The target is a DUF3024 domain-containing protein from Actinopolymorpha pittospori. The site spans several strands, their connecting loops and a neighbouring helix, mixing aromatic and aliphatic side chains with charged ones.

Target sequence: MTINDALGAVEARLAARRDTSETYARKLKDRLDGLYETKVYELGDTWAVQVRYPQDRTTWLTIRCVMYDDKPHWEWSRWLRSIADGDDLEAVVVYLRRLFAGQLT

Starting antibody Fv: VH: EVKLLESGGGLVKPGGSLKLSCTASGITIRYDVMSWVRQIPEKRLEWVASINVEGETAYPDSVAGRFTISRDNVRNILYLQMSSLRSEDTALYYCARTNGPSYWGQGTLVTVSS VL: DIVMTQAAFSNPVTLGTSASISCRSTKSLTDALGRPYLYWYLQKPGQSPQLLIYQGYRRASGVPNRFSSSGSGTDFTLRISRVEAEDVGVYYCAQNEDGRITFGGGTKLEIK

Predicted complex (target, then binder):
């Protein structure tokens, strides 16, 4: 293995980590389009989706896509309460419906 | 890899004050929930403070009003300011990241004795 | 306040057999999807706590699959199959409600 091959492997691994978090965040935004007003943006070493509260248009919920053991997870940004595994976008929809219906704290 | 290193423990008289520090590497504590947990040797673990991503804090009744958690996001250091110390505050104090997979330091010993 | 209850000792176990450690909470520890959000730690003698299971069922990195967690609502069990000498220590369950953490009293695992 050459030095150029080793550098290429490192660069590919770093790009995969960034792409994974961003890819999941954009997938979540796409899934929430039509249900809620959303934004996606980079947040530290992760990517996040902001969802506007339907009942309070001045308030946003931030859901962070974090990588734990190279696996994506959705967490609420304030106390990082777990929401769902990153590949389970429907679980995030269920969570948001219950949260906005006042069925969660 | 994540490393948390506590410091600032020692011997202090009842009613005294002490400030613990936790130097973090491998994570940026600005984006995590950080906590202090203490343990009297061979006894249960007891949570004593948390600080969230937005700087909100939480404490149990046993230390509320006496302990203050804070952090320096630039230097990546977590603090626990302890005041009005009592003998029951004697413990090994751990710094921890407590969201998702937790990481713990090795602890710093605080002894409150006459 | 949430109370987490564990027995102080497990029955001593023979190496290579299974052990179970129980944990009970006074409040349901169910996430929005009905899954438990409970943590399990091992504290080996002279060491800081080591995470085994987080958010109910996820094994921490490097934790072998002979460790598993089950249960729901208020009753939870950590199962250790094929117990090894390195498993000796105190096992804690814990909950974390928006940064407010409650630990069980710990269960000491002993080898015969």

Numbering runs sequentially along each chain, and binder residues are marked heavy or light. All structures and outcomes here are computed predictions, not measurements. Each trial is compared with the baseline, the best design so far.

## Trial 1: Two light-chain arginines

Q: Is light R35K/R58Q tolerated without loss of predicted affinity?

A: Yes, predicted affinity is about unchanged, and the baseline stays. Light K35 keeps the salt bridge to target D85 but loses target D88, while light Q58 only grazes target H73 and D85, the arginine's partners. The lost contacts seem dispensable.

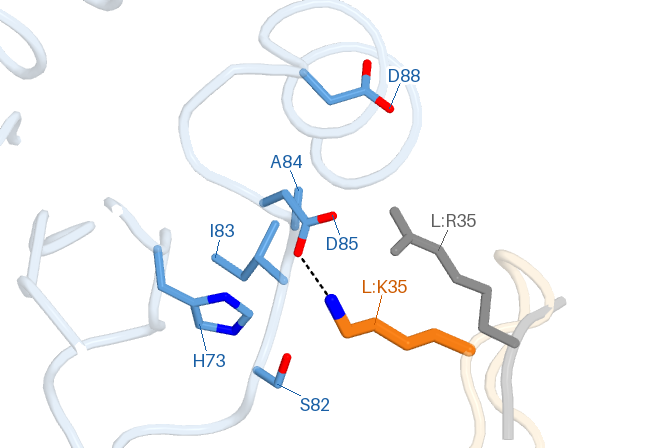
Light R35K near target D85 and D88, with the old side chain gray, the new one orange and target residues blue. These views use one predicted model apiece and draw its polar contacts as dashes; the description keeps to bonds found in a majority of the models.

## Trial 2: Heavy 50 and light 98

Q: True or false: with heavy S50W and light D98E, predicted binding falls below the baseline's.

A: True, so both are dropped. Both original residues rest against target W79, and light D98 pairs with target R81. The variant cannot be placed reliably, so crowding by the new tryptophan is only a guess.

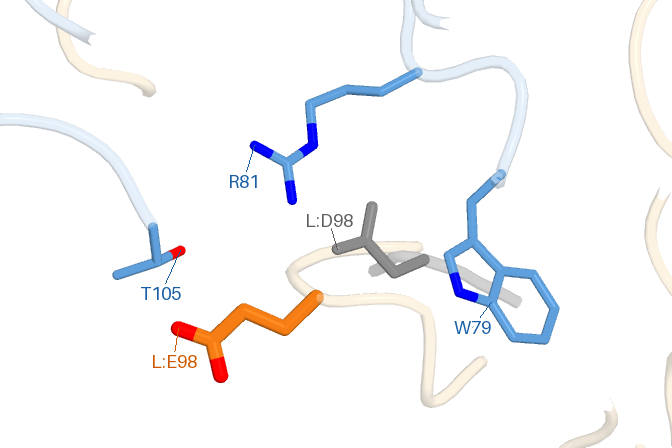
Light D98E, laid onto the earlier pose, with target W79, R81 and T105.

## Trial 3: Heavy 31 and 54

Q: If we introduce heavy Y31P/E54H, should we expect improvement?

A: No, expect a decline, and the baseline stands. Heavy Y31 lies against target G44 and hydrogen-bonds through its backbone to target R64, while heavy E54 forms a salt bridge with target R78. Either edit could disrupt these contacts, but the new arrangement is uncertain.

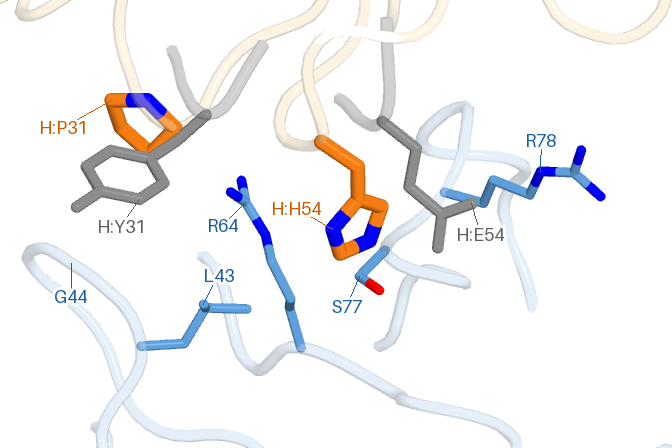
Heavy Y31P/E54H with target G44, R64 and R78.

## Trial 4: Light 58

Q: Does light R58P strengthen or weaken the modelled complex?

A: It does neither and is not kept. Proline gives up the contacts with target H73 and D85, and heavy-chain contacts with target R78 and L80 also lapse. As in trial 1, light R58 appears unnecessary.

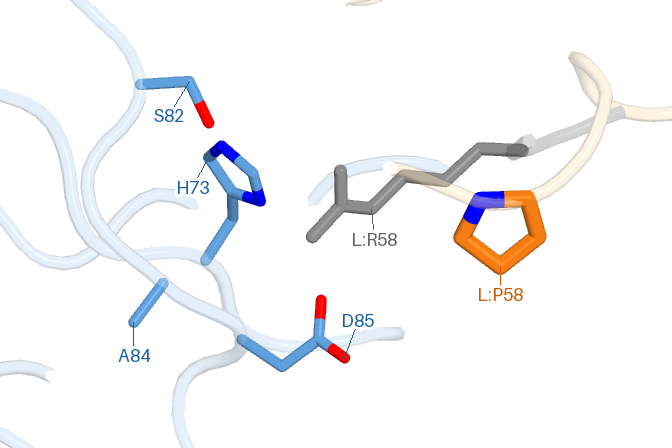
Light R58P with target H73 and D85.

## Trial 5: Light CDR1

Q: Is light A32F/L33N tolerated without loss of predicted affinity?

A: Yes, and predicted affinity even improves, making this the baseline. Light F32 keeps alanine's contacts with target Y95 and L104 and packs against target R98 in place of a backbone hydrogen bond. Light N33 trades contact with target A91 and V94 for a hydrogen bond to the target I83 backbone. The ring plausibly covers the helix better, though either edit could be responsible.

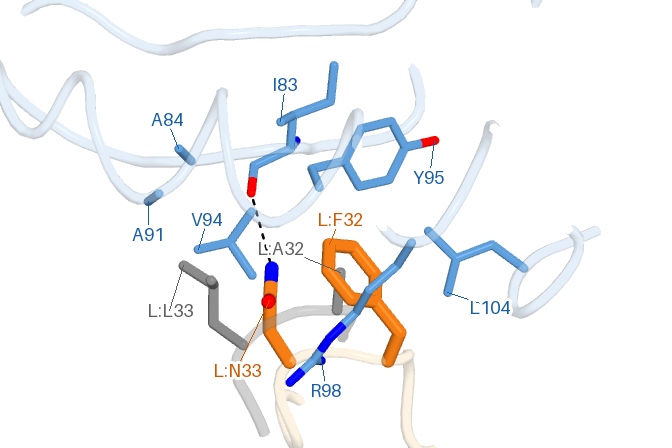
Light A32F/L33N with target I83, Y95, R98 and L104.

## Trial 6: Both CDR2 loops

Q: True or false: with heavy E56V and light Y57H, the modelled binder no longer binds as well.

A: True, and neither is kept. Heavy V56 swaps a salt bridge with target R78 for contact with target W79, and light H57 loses tyrosine's hydrogen bond to target D85. The new packing apparently fails to repay the polar losses.

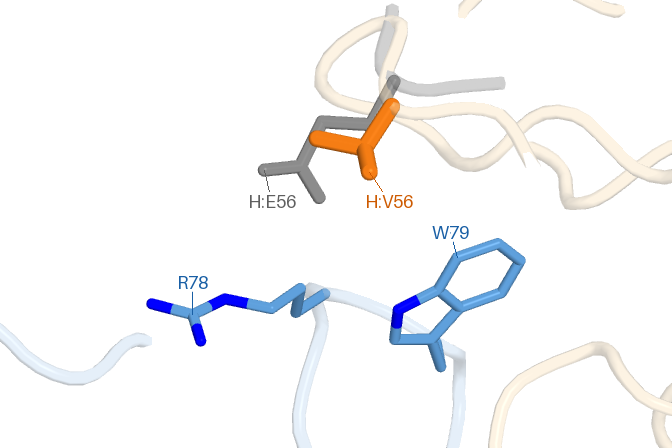
Heavy E56V with target R78 and W79.

## Trial 7: Heavy 54

Q: If we introduce heavy E54R, should we expect improvement?

A: No, expect a large decline, so glutamate stays. Its salt bridge partner, target R78, would now face another positive charge. Repulsion is a reasonable inference, though no reliable pose confirms it. Histidine in trial 3 also removes the negative charge.

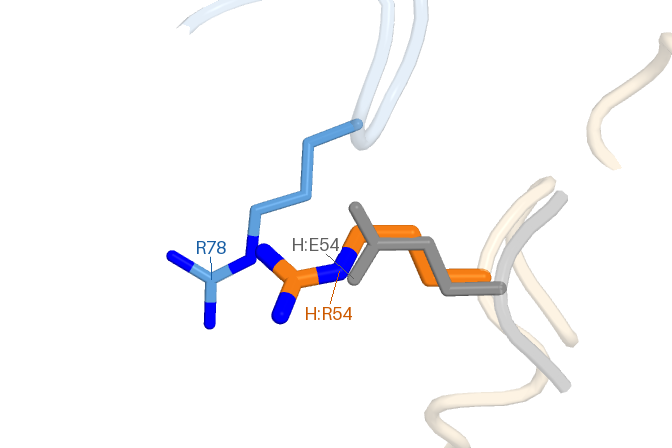
Heavy E54R with target R78.

## Trial 8: Light CDR3

Q: Does light E97D/D98W strengthen or weaken the modelled complex?

A: It strengthens it in the prediction, and both edits carry forward. Light W98 gives up aspartate's salt bridge to target R81 but spreads over target W76, W79 and R81, a surface suited to a broad ring. Light D97 only brushes target R81, so tryptophan is the likelier contributor. Other contacts shift too, with light Y37 gaining a hydrogen bond to the target S82 backbone.

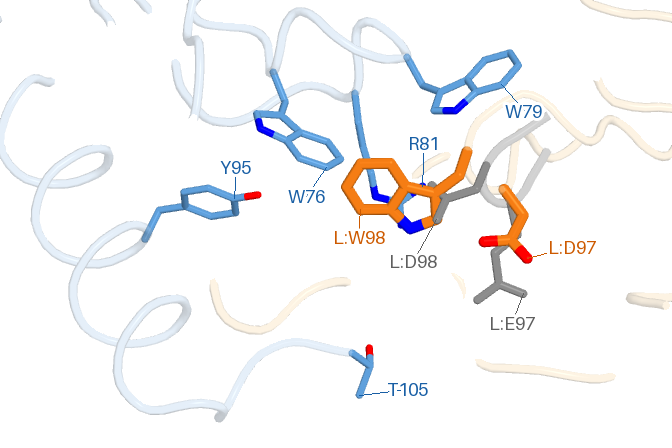
Light E97D/D98W with target W76, W79 and R81.

## Trial 9: Light 61 and 99

Q: Is light S61A/G99R tolerated without loss of predicted affinity?

A: No, predicted affinity drops sharply, and the pair is discarded. Light S61 and G99 only skim target D69 and W79, respectively, and the variant has no dependable pose. The contacts do not explain the loss, though arginine may not fit where glycine does.

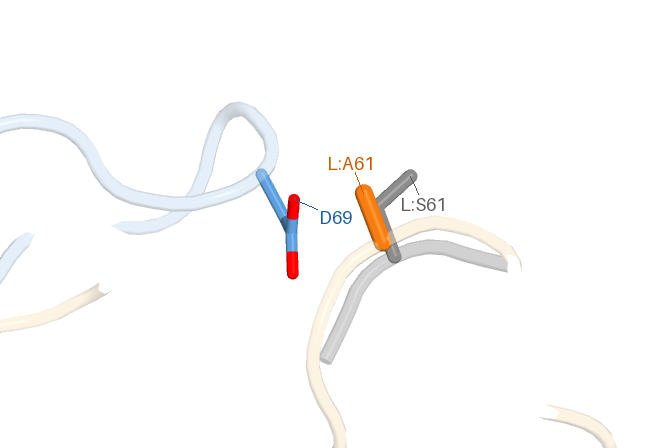
Light S61A, laid onto the earlier pose, with target D69.

## Trial 10: Light 33 and 98

Q: True or false: with light N33L/W98D, predicted binding falls short of the baseline's.

A: True, so the baseline holds. Both edits restore starting residues. Light L33 touches target A91, while light D98 regains its salt bridge with target R81 but leaves target W76. This fits a preference for aromatic coverage at light 98, without isolating it.

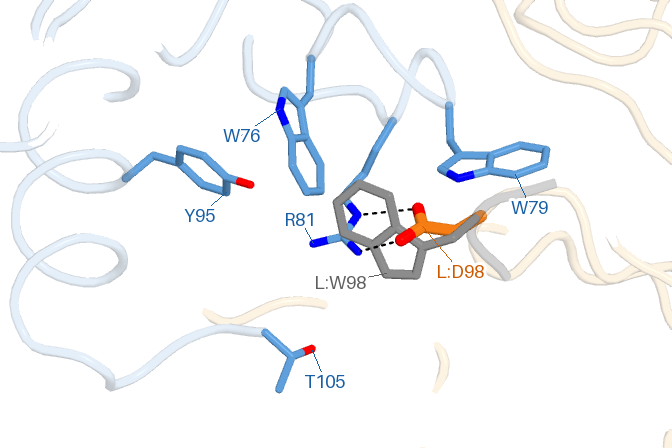
Light W98D with target W76, W79 and R81.

## Trial 11: Heavy CDR2

Q: If we introduce heavy V53L/A58V, should we expect improvement?

A: Yes, improvement is expected, and this becomes the baseline. The old side chains hardly reach the target, whereas heavy L53 settles against target L80 and heavy V58 against target W79. Slightly larger nonpolar groups probably fill spare room.

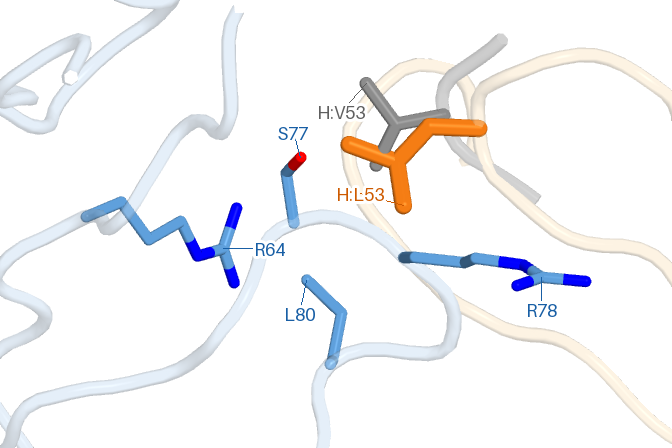
Heavy V53L with target S77, R78 and L80.

## Trial 12: Heavy 102 and light 35

Q: Do heavy S102T and light R35I strengthen or weaken the modelled complex?

A: They are predicted to strengthen it, and both are kept. Light I35 lies against target S82 and I83, giving up arginine's salt bridge to target D85 and hydrogen bond to the target I83 backbone. Heavy 102 makes no lasting contact either way, so the gain may come from isoleucine's packing, though an indirect effect of threonine is possible.

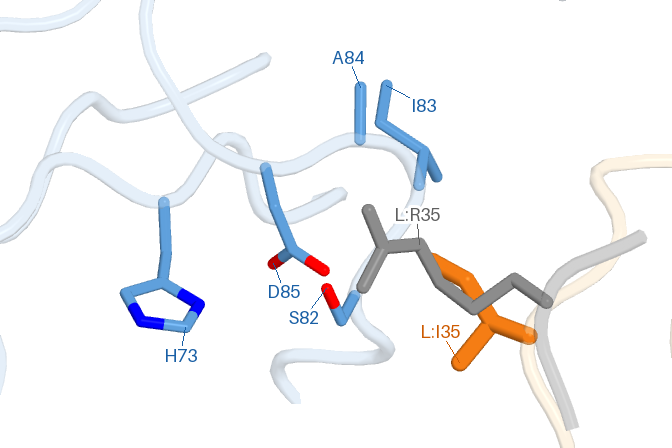
Light R35I with target S82, I83 and D85.

## Trial 13: Heavy 50 and light 37

Q: Are heavy S50L and light Y37D tolerated without loss of predicted affinity?

A: No, much predicted affinity is lost, and both are dropped. Light D37 gains a salt bridge with target R81 but forfeits tyrosine's packing there and its hydrogen bond to the target S82 backbone. Heavy positions 33, 50 and 52 all lose their packing against target W79, suggesting wider disruption.

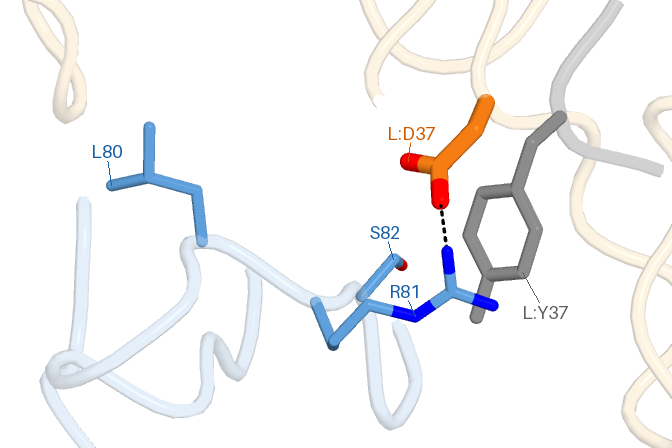
Light Y37D with target R81 and S82.

## Trial 14: Heavy 50 and light 58

Q: True or false: with heavy S50P and light R58K, the modelled binder no longer binds as well.

A: True, by a wide margin, so the baseline stays. Heavy P50 still meets target W79, and light K58 contacts target H73 and D85 while adding target Y68. However, light W98 loses target W79 and heavy L53 loses target L80. Since light 58 tolerates earlier edits, proline reshaping its surroundings is the likelier cause.

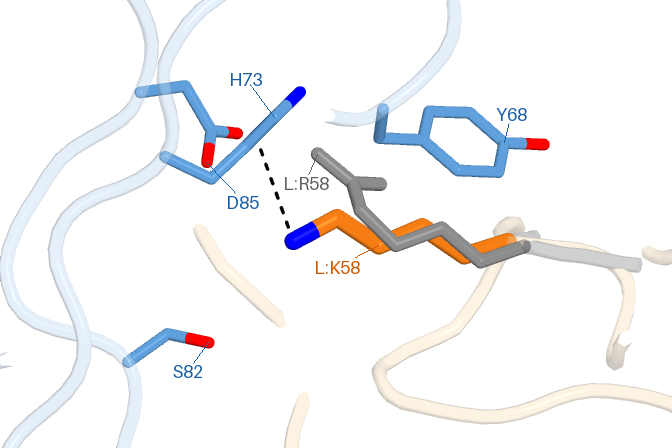
Light R58K, with the old binder laid onto the new pose, near target Y68, H73 and D85.

## Trial 15: Heavy 32 and 50

Q: If we introduce heavy D32M/S50G, should we expect improvement?

A: No, expect a decline, and neither is kept. Heavy M32 loses aspartate's salt bridge to target R64. Heavy G50 scarcely reaches target W79, and light W98 loses its hold on that ring. Either edit could account for the result.

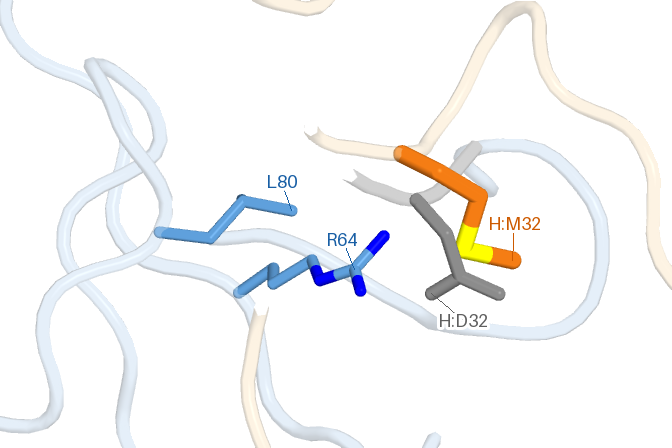
Heavy D32M with target R64 and L80.

## Trial 16: Heavy 52

Q: Does heavy N52G strengthen or weaken the modelled complex?

A: It is predicted to strengthen it and is kept. Glycine gives up most of asparagine's contact with target W79, and light F32 leaves target V94, so the contacts do not explain the gain. Extra room or backbone freedom may help the loop settle.

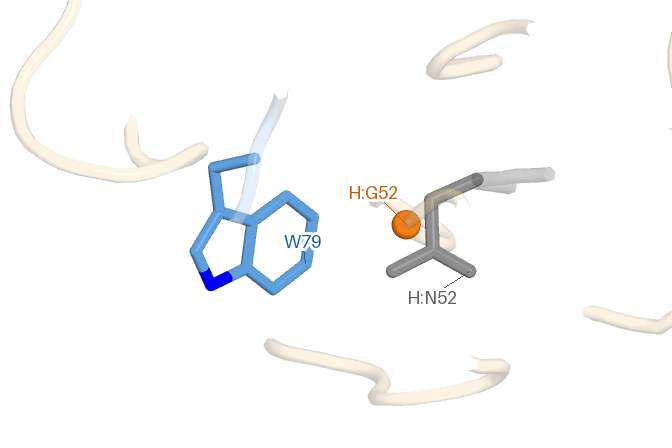
Heavy N52G with target W79.

## What this target wants

The best design comes from trial 16 and is predicted to bind far better than the start, with a confidently modelled interface. It carries heavy N52G/V53L/A58V/S102T and light A32F/L33N/R35I/E97D/D98W.

Final sequence: VH: EVKLLESGGGLVKPGGSLKLSCTASGITIRYDVMSWVRQIPEKRLEWVASIGLEGETVYPDSVAGRFTISRDNVRNILYLQMSSLRSEDTALYYCARTNGPTYWGQGTLVTVSS VL: DIVMTQAAFSNPVTLGTSASISCRSTKSLTDFNGIPYLYWYLQKPGQSPQLLIYQGYRRASGVPNRFSSSGSGTDFTLRISRVEAEDVGVYYCAQNDWGRITFGGGTKLEIK

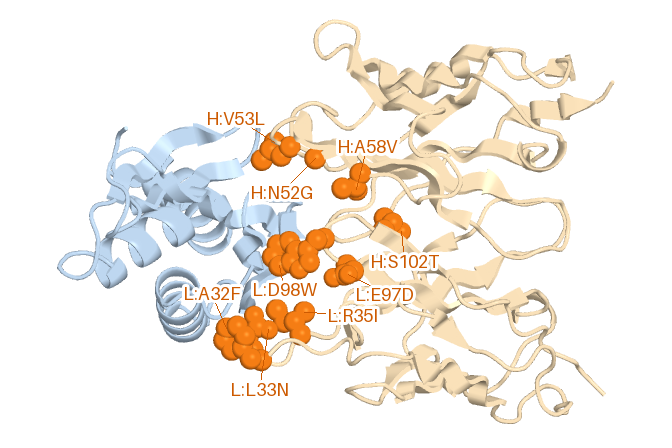
The final complex, with the target pale blue, the binder pale orange and side chains that differ from the start as orange spheres.

The predictions favor nonpolar coverage of target W76, W79 and L80, supplied by an aromatic at light 98 and aliphatic side chains at heavy 33, 53 and 58, with glycine at heavy 52. They also favor a ring at light 32 against the helix, and light N33, I35 and Y37 along target R81 to I83. Most of these preferences rest on paired edits or modelled contacts.

Acidic side chains look worth keeping at heavy 32, facing target R64, and at heavy 54, which ends up hydrogen-bonded to target S77. Salt bridges to target D85 appear more expendable. The predictions disfavor arginine at heavy 54 and, less certainly because the edits are paired, replacing heavy S50, light Y37 or light G99.